The starting design is a 78-residue minibinder, two helices joined by a long loop, set against an AAA family ATPase from Alphaproteobacteria.

The target sequence: MTELFQRIAIVGCSGGGKSTLARALAARTDLPLIHLDREFWQPGWKDKPPEAWLARHTALINEPRWIIEGSYAATLPERAAAADLIVFVDLPRWQCLWRILRRTLTTYGRVRDDMAPGCPERFNIAFLRYIWNFRAQNNPRIERAITCHEAVRLNTRQSVDVWLESIEP

The starting binder: SLEELKQPLIEFREDIELLRELYPSYRREREREGPPPPPGGGDPDYREYDDDDDDLDEILRFYERAADEFARKIEALE

Structure prediction before any mutation:
Amino acid sequence: MTELFQRIAIVGCSGGGKSTLARALAARTDLPLIHLDREFWQPGWKDKPPEAWLARHTALINEPRWIIEGSYAATLPERAAAADLIVFVDLPRWQCLWRILRRTLTTYGRVRDDMAPGCPERFNIAFLRYIWNFRAQNNPRIERAITCHEAVRLNTRQSVDVWLESIEP
Amino acid sequence: SLEELKQPLIEFREDIELLRELYPSYRREREREGPPPPPGGGDPDYREYDDDDDDLDEILRFYERAADEFARKIEALE
């Protein structure tokens, strides 16, 4: 049983495998799993109002035990400060985009398990543009937010698997 | 290995061709809702409401550029 990490944040580009890693980690650690996409999005892909979102985020990070998966870089400084460990999944964008394509081809029109109700999968140019630019726009913000905190950076599928295998229940 | 990377590239390009074939059927099934905002919604996210359909050619160009980027990385390893 690993008692060293009770609050684990998982960040990185959409399509990079954060949710898959988060589920596997939750199974190993028995920590509660929170997907920020389920907390932020409302039916019809509507944003939670900013004040309600920030209040919800604060409430989540104040719990004693959690895995929180999602980047949401504007709130990351607070999440990083509350976390015992930050896992930064930084796969190349071609890989993130390919995983999203394959996922959308197979799940089109349905709501993913790690997404809020009423938010079905669709092809969307704005989302693809966001993924394309994620590393340039968000990696500096992520690195600044996690610099003074315990963090592991994983940039290949193999490194993710090796790291996960090193985690004792 | 280099050979282990070439097969994924072939599969990626096959998935892009599958998108081209299936897209009309996806569009017919789509509800009239705006495009989903990117994850990380507290950031200045692009949010474009499209009452009709997204442009398939533009969608394909994004995926084709990603596959081409992957192809160039494979070439750099040779």

The binder's first helix lies along the target's Trp98, Leu101, Arg102 and Leu105. Its second covers the target's Trp94, Leu97, Ile125, Leu128 and Trp132, while the loop reaches toward the target's Trp45 and Phe127. Every structure and binding effect we discuss is predicted by computer, not measured.

We begin with F12M, R27E and Y46M, which score below the starting design. On the binder's first helix, Phe12 touches both Trp98 and Leu101 of the target, whereas methionine keeps only Trp98. In the binder's loop, Met46 finds the target's Tyr130, and position 27 makes no lasting contact either way. Losing the broad aromatic ring at 12 may be the cost.

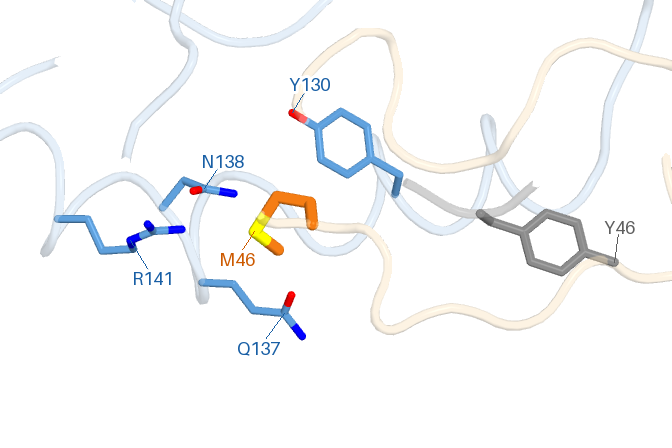
Y46M near the target's Tyr130 and Gln137, with the old side chain gray, the new one orange and target residues blue. Dashes in these pictures mark polar contacts in a single prediction; the text counts only contacts that most of the models share.

With P35G, I59S and Y63F, predicted binding is reduced. On the binder's second helix, Ser59 gains a hydrogen bond to the target's Arg129 but leaves its Phe123, and Phe63 loses the target's Leu101. The pose shifts, and the binder's Asp15 and Tyr26 each lose a hydrogen bond. Thinner hydrophobic packing is a plausible cause.

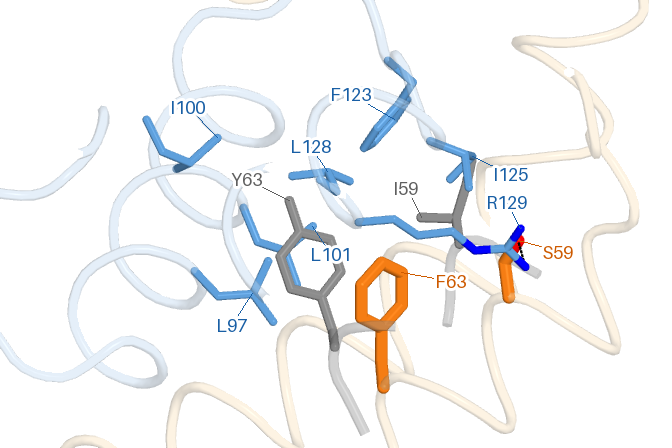
Y63F and I59S among the target's Leu101, Phe123, Ile125 and Arg129.

D15W, R65V and A66F make a variant far less likely to bind, by the model, with no reliable placement. In the running best, the binder's Asp15 hydrogen-bonds to the target's Trp98 and pairs with its Arg102. Tryptophan cannot supply that charge, and phenylalanine at 66 may crowd the target's Trp94 and Leu97.

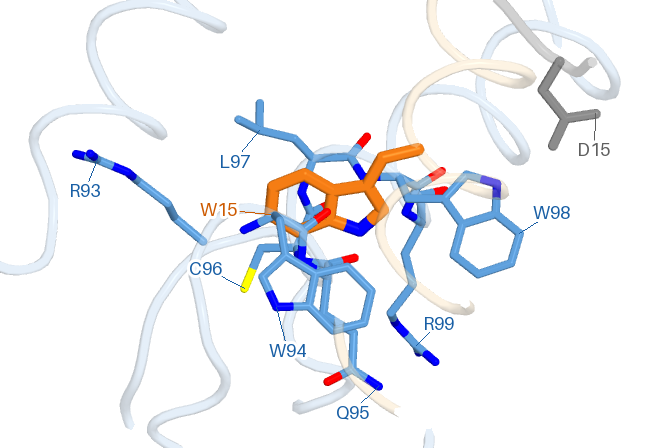
D15W overlaid on the earlier pose, near the target's Trp94, Leu97 and Trp98.

The variant with E11D, G34E and D55L scores far below the running best, and its pose is uncertain. The binder's Glu11 normally rests against the target's Trp98 and forms a salt bridge with its Arg102. Aspartate keeps the charge but may be too short, though either loop mutation could be responsible.

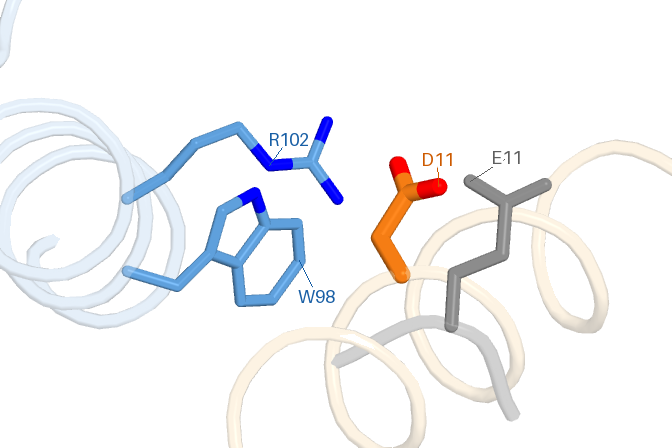
E11D beside the target's Trp98 and Arg102.

P35E, G40W and D54T, all in the loop, leave predicted binding essentially unchanged. The binder's new Trp40 nestles against the target's Trp41, Phe127 and Tyr130, while positions 35 and 54 give up only glancing contacts. The added aromatic packing brings no evident benefit.

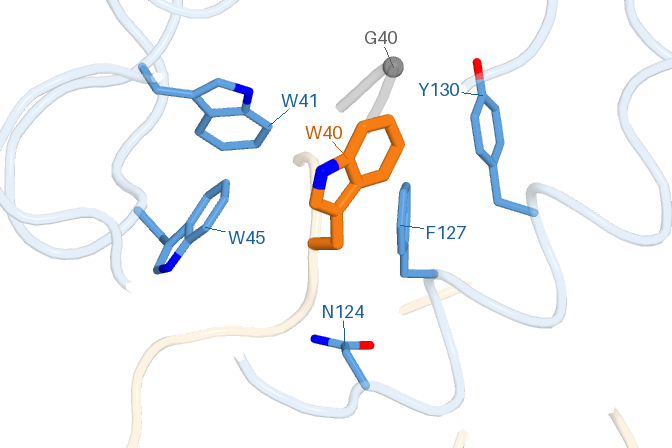
G40W with the target's Trp41, Phe127 and Tyr130.

Now take E58I, A66F and E69I. Predicted binding is greatly reduced, and the model cannot settle on a pose. The binder's Glu58 and Glu69 had formed salt bridges with the target's Arg129 and Arg93, respectively. Isoleucine can form neither, and position 66 again carries a bulky ring.

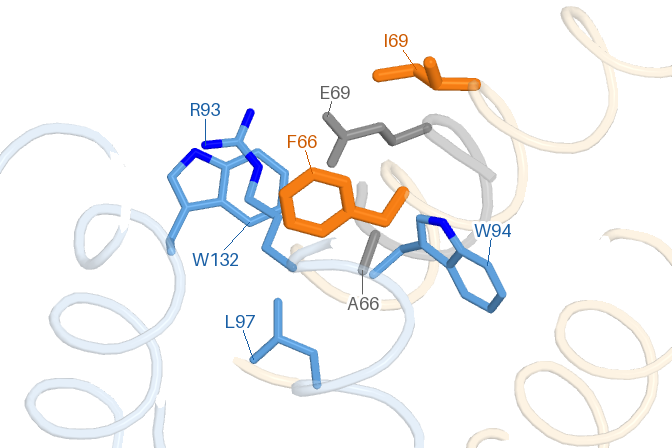
A66F and E69I overlaid on the earlier pose, by the target's Arg93, Trp94, Leu97 and Trp132.

Y23E, P36R and K73R score far below the running best, without a trustworthy pose. Beforehand, the binder's Tyr23 has no stable contact, its Pro36 only brushes the target, and its Lys73 leans on the target's Trp94. These contacts do not explain so large a drop.

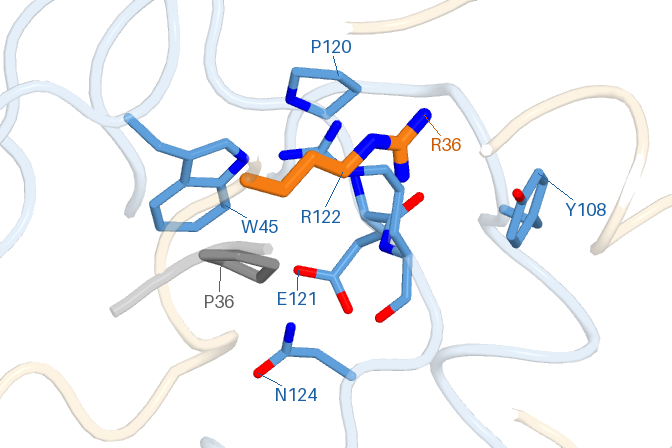
P36R overlaid on the earlier pose, near the target's Pro120, Arg122 and Asn124.

E29D, G34A and R65E together score about level with the running best. The binder loses a backbone hydrogen bond from position 34 to the target's Arg122 and a faint touch from position 29. Its Glu65 lies against the target's Trp132 just as arginine did, suggesting that this contact needs no positive charge.

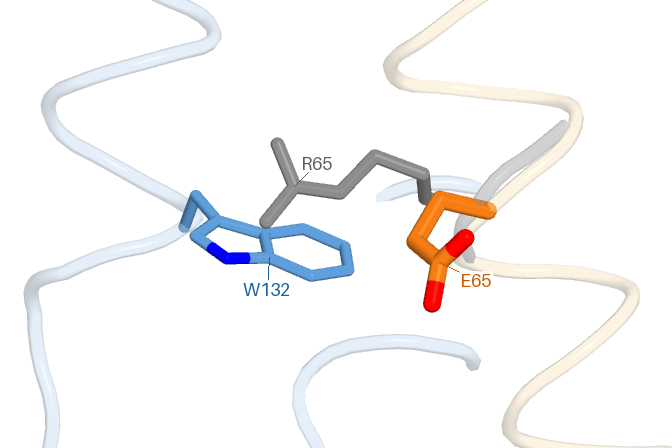
R65E next to the target's Trp132.

Introduce E11K, A66L and E69N, and the design is less likely to bind, by the model. The binder's Lys11 stays on the target's Trp98 but cannot pair with its Arg102, and the binder's Asn69 lets go of the target's Arg93. Leucine at 66 reaches the target's Trp132 as the binder's Arg65 loses it. The broken salt bridges may outweigh any new packing.

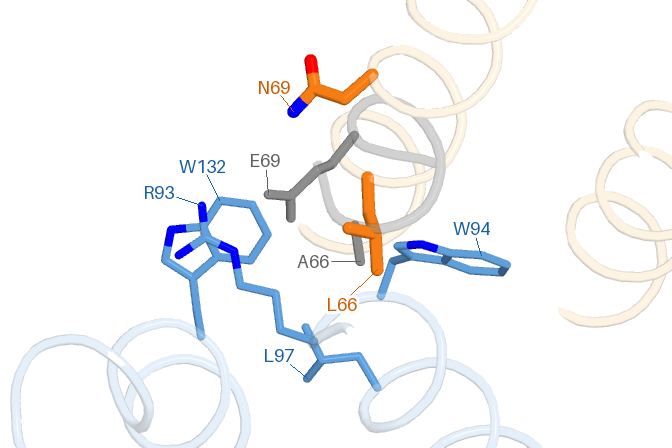
A66L and E69N facing the target's Arg93, Trp94, Leu97 and Trp132.

With P8D, P36R and R65A, predicted binding is improved, and all three carry forward into a new running best. The binder's Asp8 keeps proline's contact with the target's Trp98, and its Ala65 still meets the target's Trp132. Its Arg36 touches the target's Pro120, although it sits near the like-charged Arg122. Replacing a helix proline and adding alanine may steady the helices, but no mutation is isolated. Notice that P36R has also appeared in a variant that scored far lower.

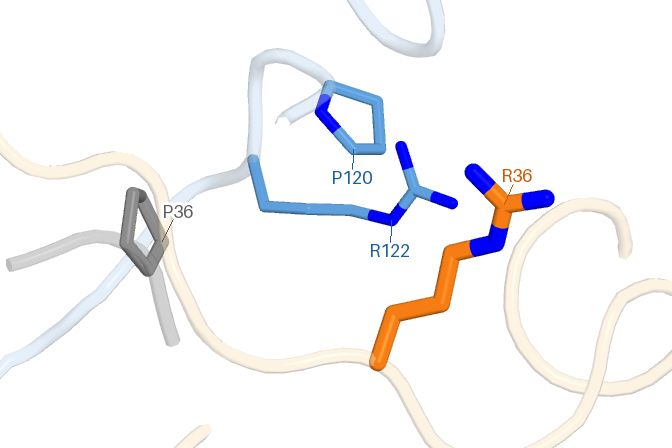
P36R beside the target's Pro120 and Arg122.

Y26R, E29H and F70H score below this running best. The binder's Tyr26 had nestled among the target's Leu105, Tyr108 and Phe123, hydrogen-bonding to the first two, and arginine retains none of this. The binder's His29 also leaves the target's Tyr108, while its His70 stays on the target's Trp94. The lost tyrosine seems the likeliest cause.

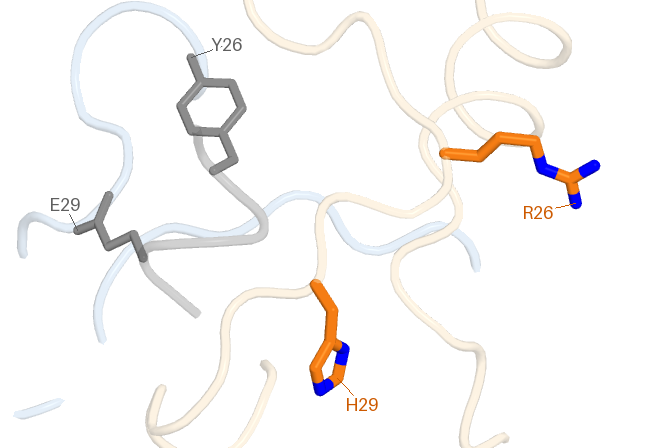
Y26R and E29H, with no target residue near enough to draw.

For D15E, L19N and E48Q, predicted binding is sharply reduced. The binder's Glu15 preserves the hydrogen bond and salt bridge but slips off the target's Leu101, and its neighbor Glu11 loses the bridge to the target's Arg102. The binder's Asn19 puts a polar amide against the target's leucines and loses its Phe123. A new hydrogen bond from the binder's Gln48 to the target's Gln137 apparently cannot compensate.

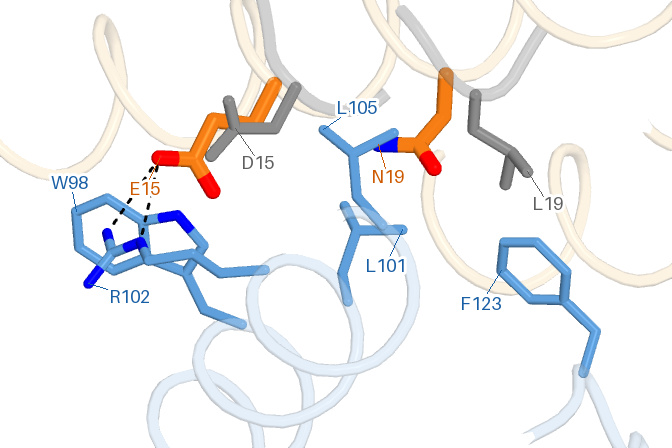
D15E and L19N along the target's Trp98, Leu101, Arg102, Leu105 and Phe123.

F62V, F70L and K73E make the design more likely to bind, by the model, and this becomes the running best. The binder's Val62 trades the target's Leu128, Arg129 and Trp132 for its Leu97. The binder's Leu70 stays against the target's Trp94, to which the new Glu73 makes a hydrogen bond. Elsewhere, the binder's Leu5, Tyr23 and Asp43 gain contacts. Smaller side chains may let the second helix seat better, though we cannot divide the credit.

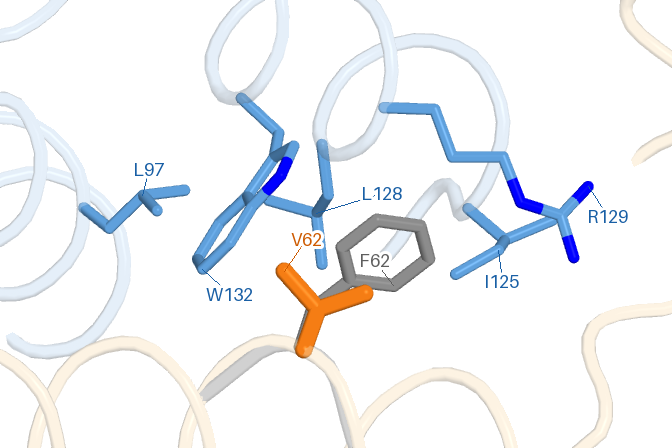
F62V amid the target's Leu97, Leu128, Arg129 and Trp132.

Next come R30E, E58Q and A66Y, which score far below the running best. The binder's Glu30 hydrogen-bonds to the target's Tyr108, and its Tyr66 makes extensive contacts from the target's Arg93 to Trp132. But the binder's Gln58 loses the salt bridge to the target's Arg129, and its Ile59, Val62 and Glu69 each lose a packing partner. Tyrosine may be displacing its neighbors, consistent with the lower score of every variant that enlarges position 66.

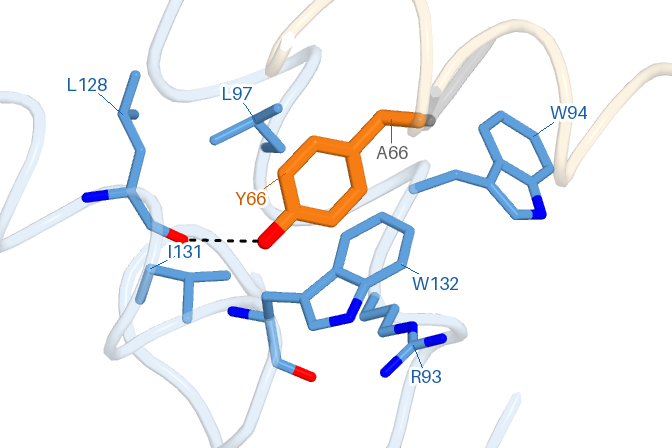
A66Y surrounded by the target's Arg93, Trp94, Leu97, Leu128 and Trp132.

L22R, D43S and D50E leave predicted binding much as it was. The binder's Arg22 adds a hydrogen bond to the backbone of the target's Leu105, its Ser43 gives up one to the target's Tyr130, and position 50 remains peripheral. These changes may cancel, or each may matter little.

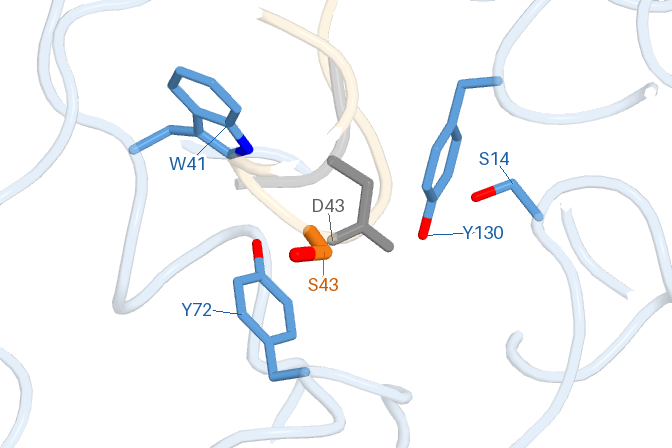
D43S near the target's Tyr72 and Tyr130.

When D43S and D50E come with G41P instead, the variant scores about the same as the running best. The binder's Ser43 touches the target's Tyr130 without hydrogen-bonding, and its Pro41 just grazes the target's Trp41. With no Arg22 to compensate, that hydrogen bond looks dispensable.

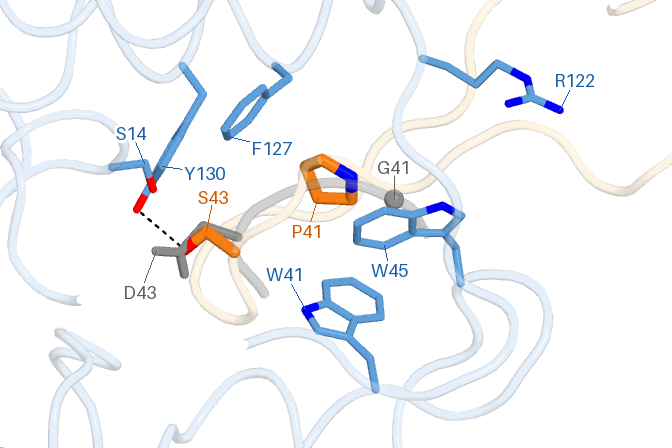
D43S and G41P by the target's Trp41, Trp45 and Tyr130.

D8E, E58Q and E69I yield a variant far less likely to bind, by the model, and no dependable pose emerges. In the running best, the binder's Asp8, Glu58 and Glu69 pair with the target's Arg157, Arg129 and Arg93, respectively. Lengthening the first acid and neutralizing the others probably undermines this charge matching.

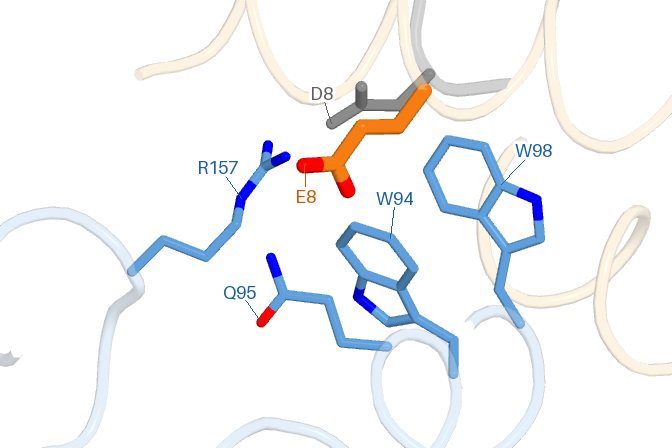
D8E overlaid on the earlier pose, near the target's Trp98 and Arg157.

With G41P, D43S and D54N, predicted binding is about unchanged. None of the three new side chains holds a lasting contact, so even the binder's touch on the target's Tyr130 from position 43 is gone. This stretch of loop seems to contribute little.

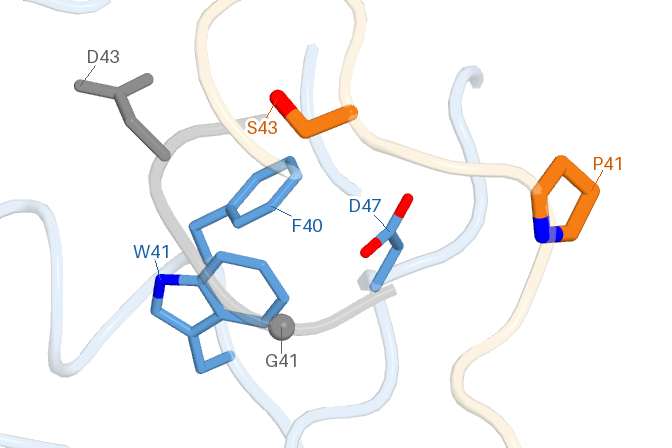
D43S and G41P near the target's Phe40, Trp41 and Asp47.

The best design overall therefore carries P8D, P36R, F62V, R65A, F70L and K73E. It scores above the starting design, and its interface is predicted with confidence.

Its sequence: SLEELKQDLIEFREDIELLRELYPSYRREREREGPRPPPGGGDPDYREYDDDDDDLDEILRVYEAAADELAREIEALE

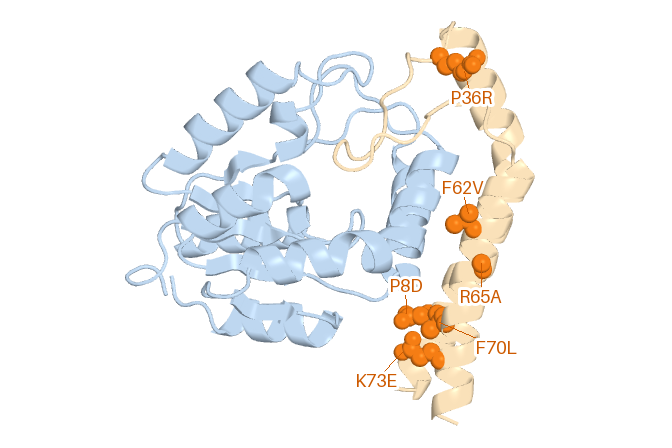
The final complex, with the target pale blue, the binder pale orange and side chains that differ from the start shown as orange spheres.

So what does this target want? Our evidence comes from grouped mutations, but the predictions favor two helices covering a hydrophobic surface, with acids meeting the arginines around it. On the binder's first helix, they favor Phe12 and Leu19 over the target's Trp98, Leu101 and Leu105, and Tyr26 to combine packing with hydrogen bonds near the target's Tyr108. The binder's Glu11 and Asp15 serve the target's Arg102, and its Asp8 meets Arg157.

On the binder's second helix, the predictions favor Ile59 and Tyr63 for packing, and Glu58 and Glu69 for the target's Arg129 and Arg93. The best design pairs these with compact valine at 62 and alanines at 65 and 66, plus leucine at 70 and glutamate at 73 against the target's Trp94. The predictions argue against bulk at 66, polar residues at 19 or 59, and neutralizing or resizing the helix acids that pair with arginines. The loop tolerates several substitutions, but extra contacts there are no promise of better predicted binding.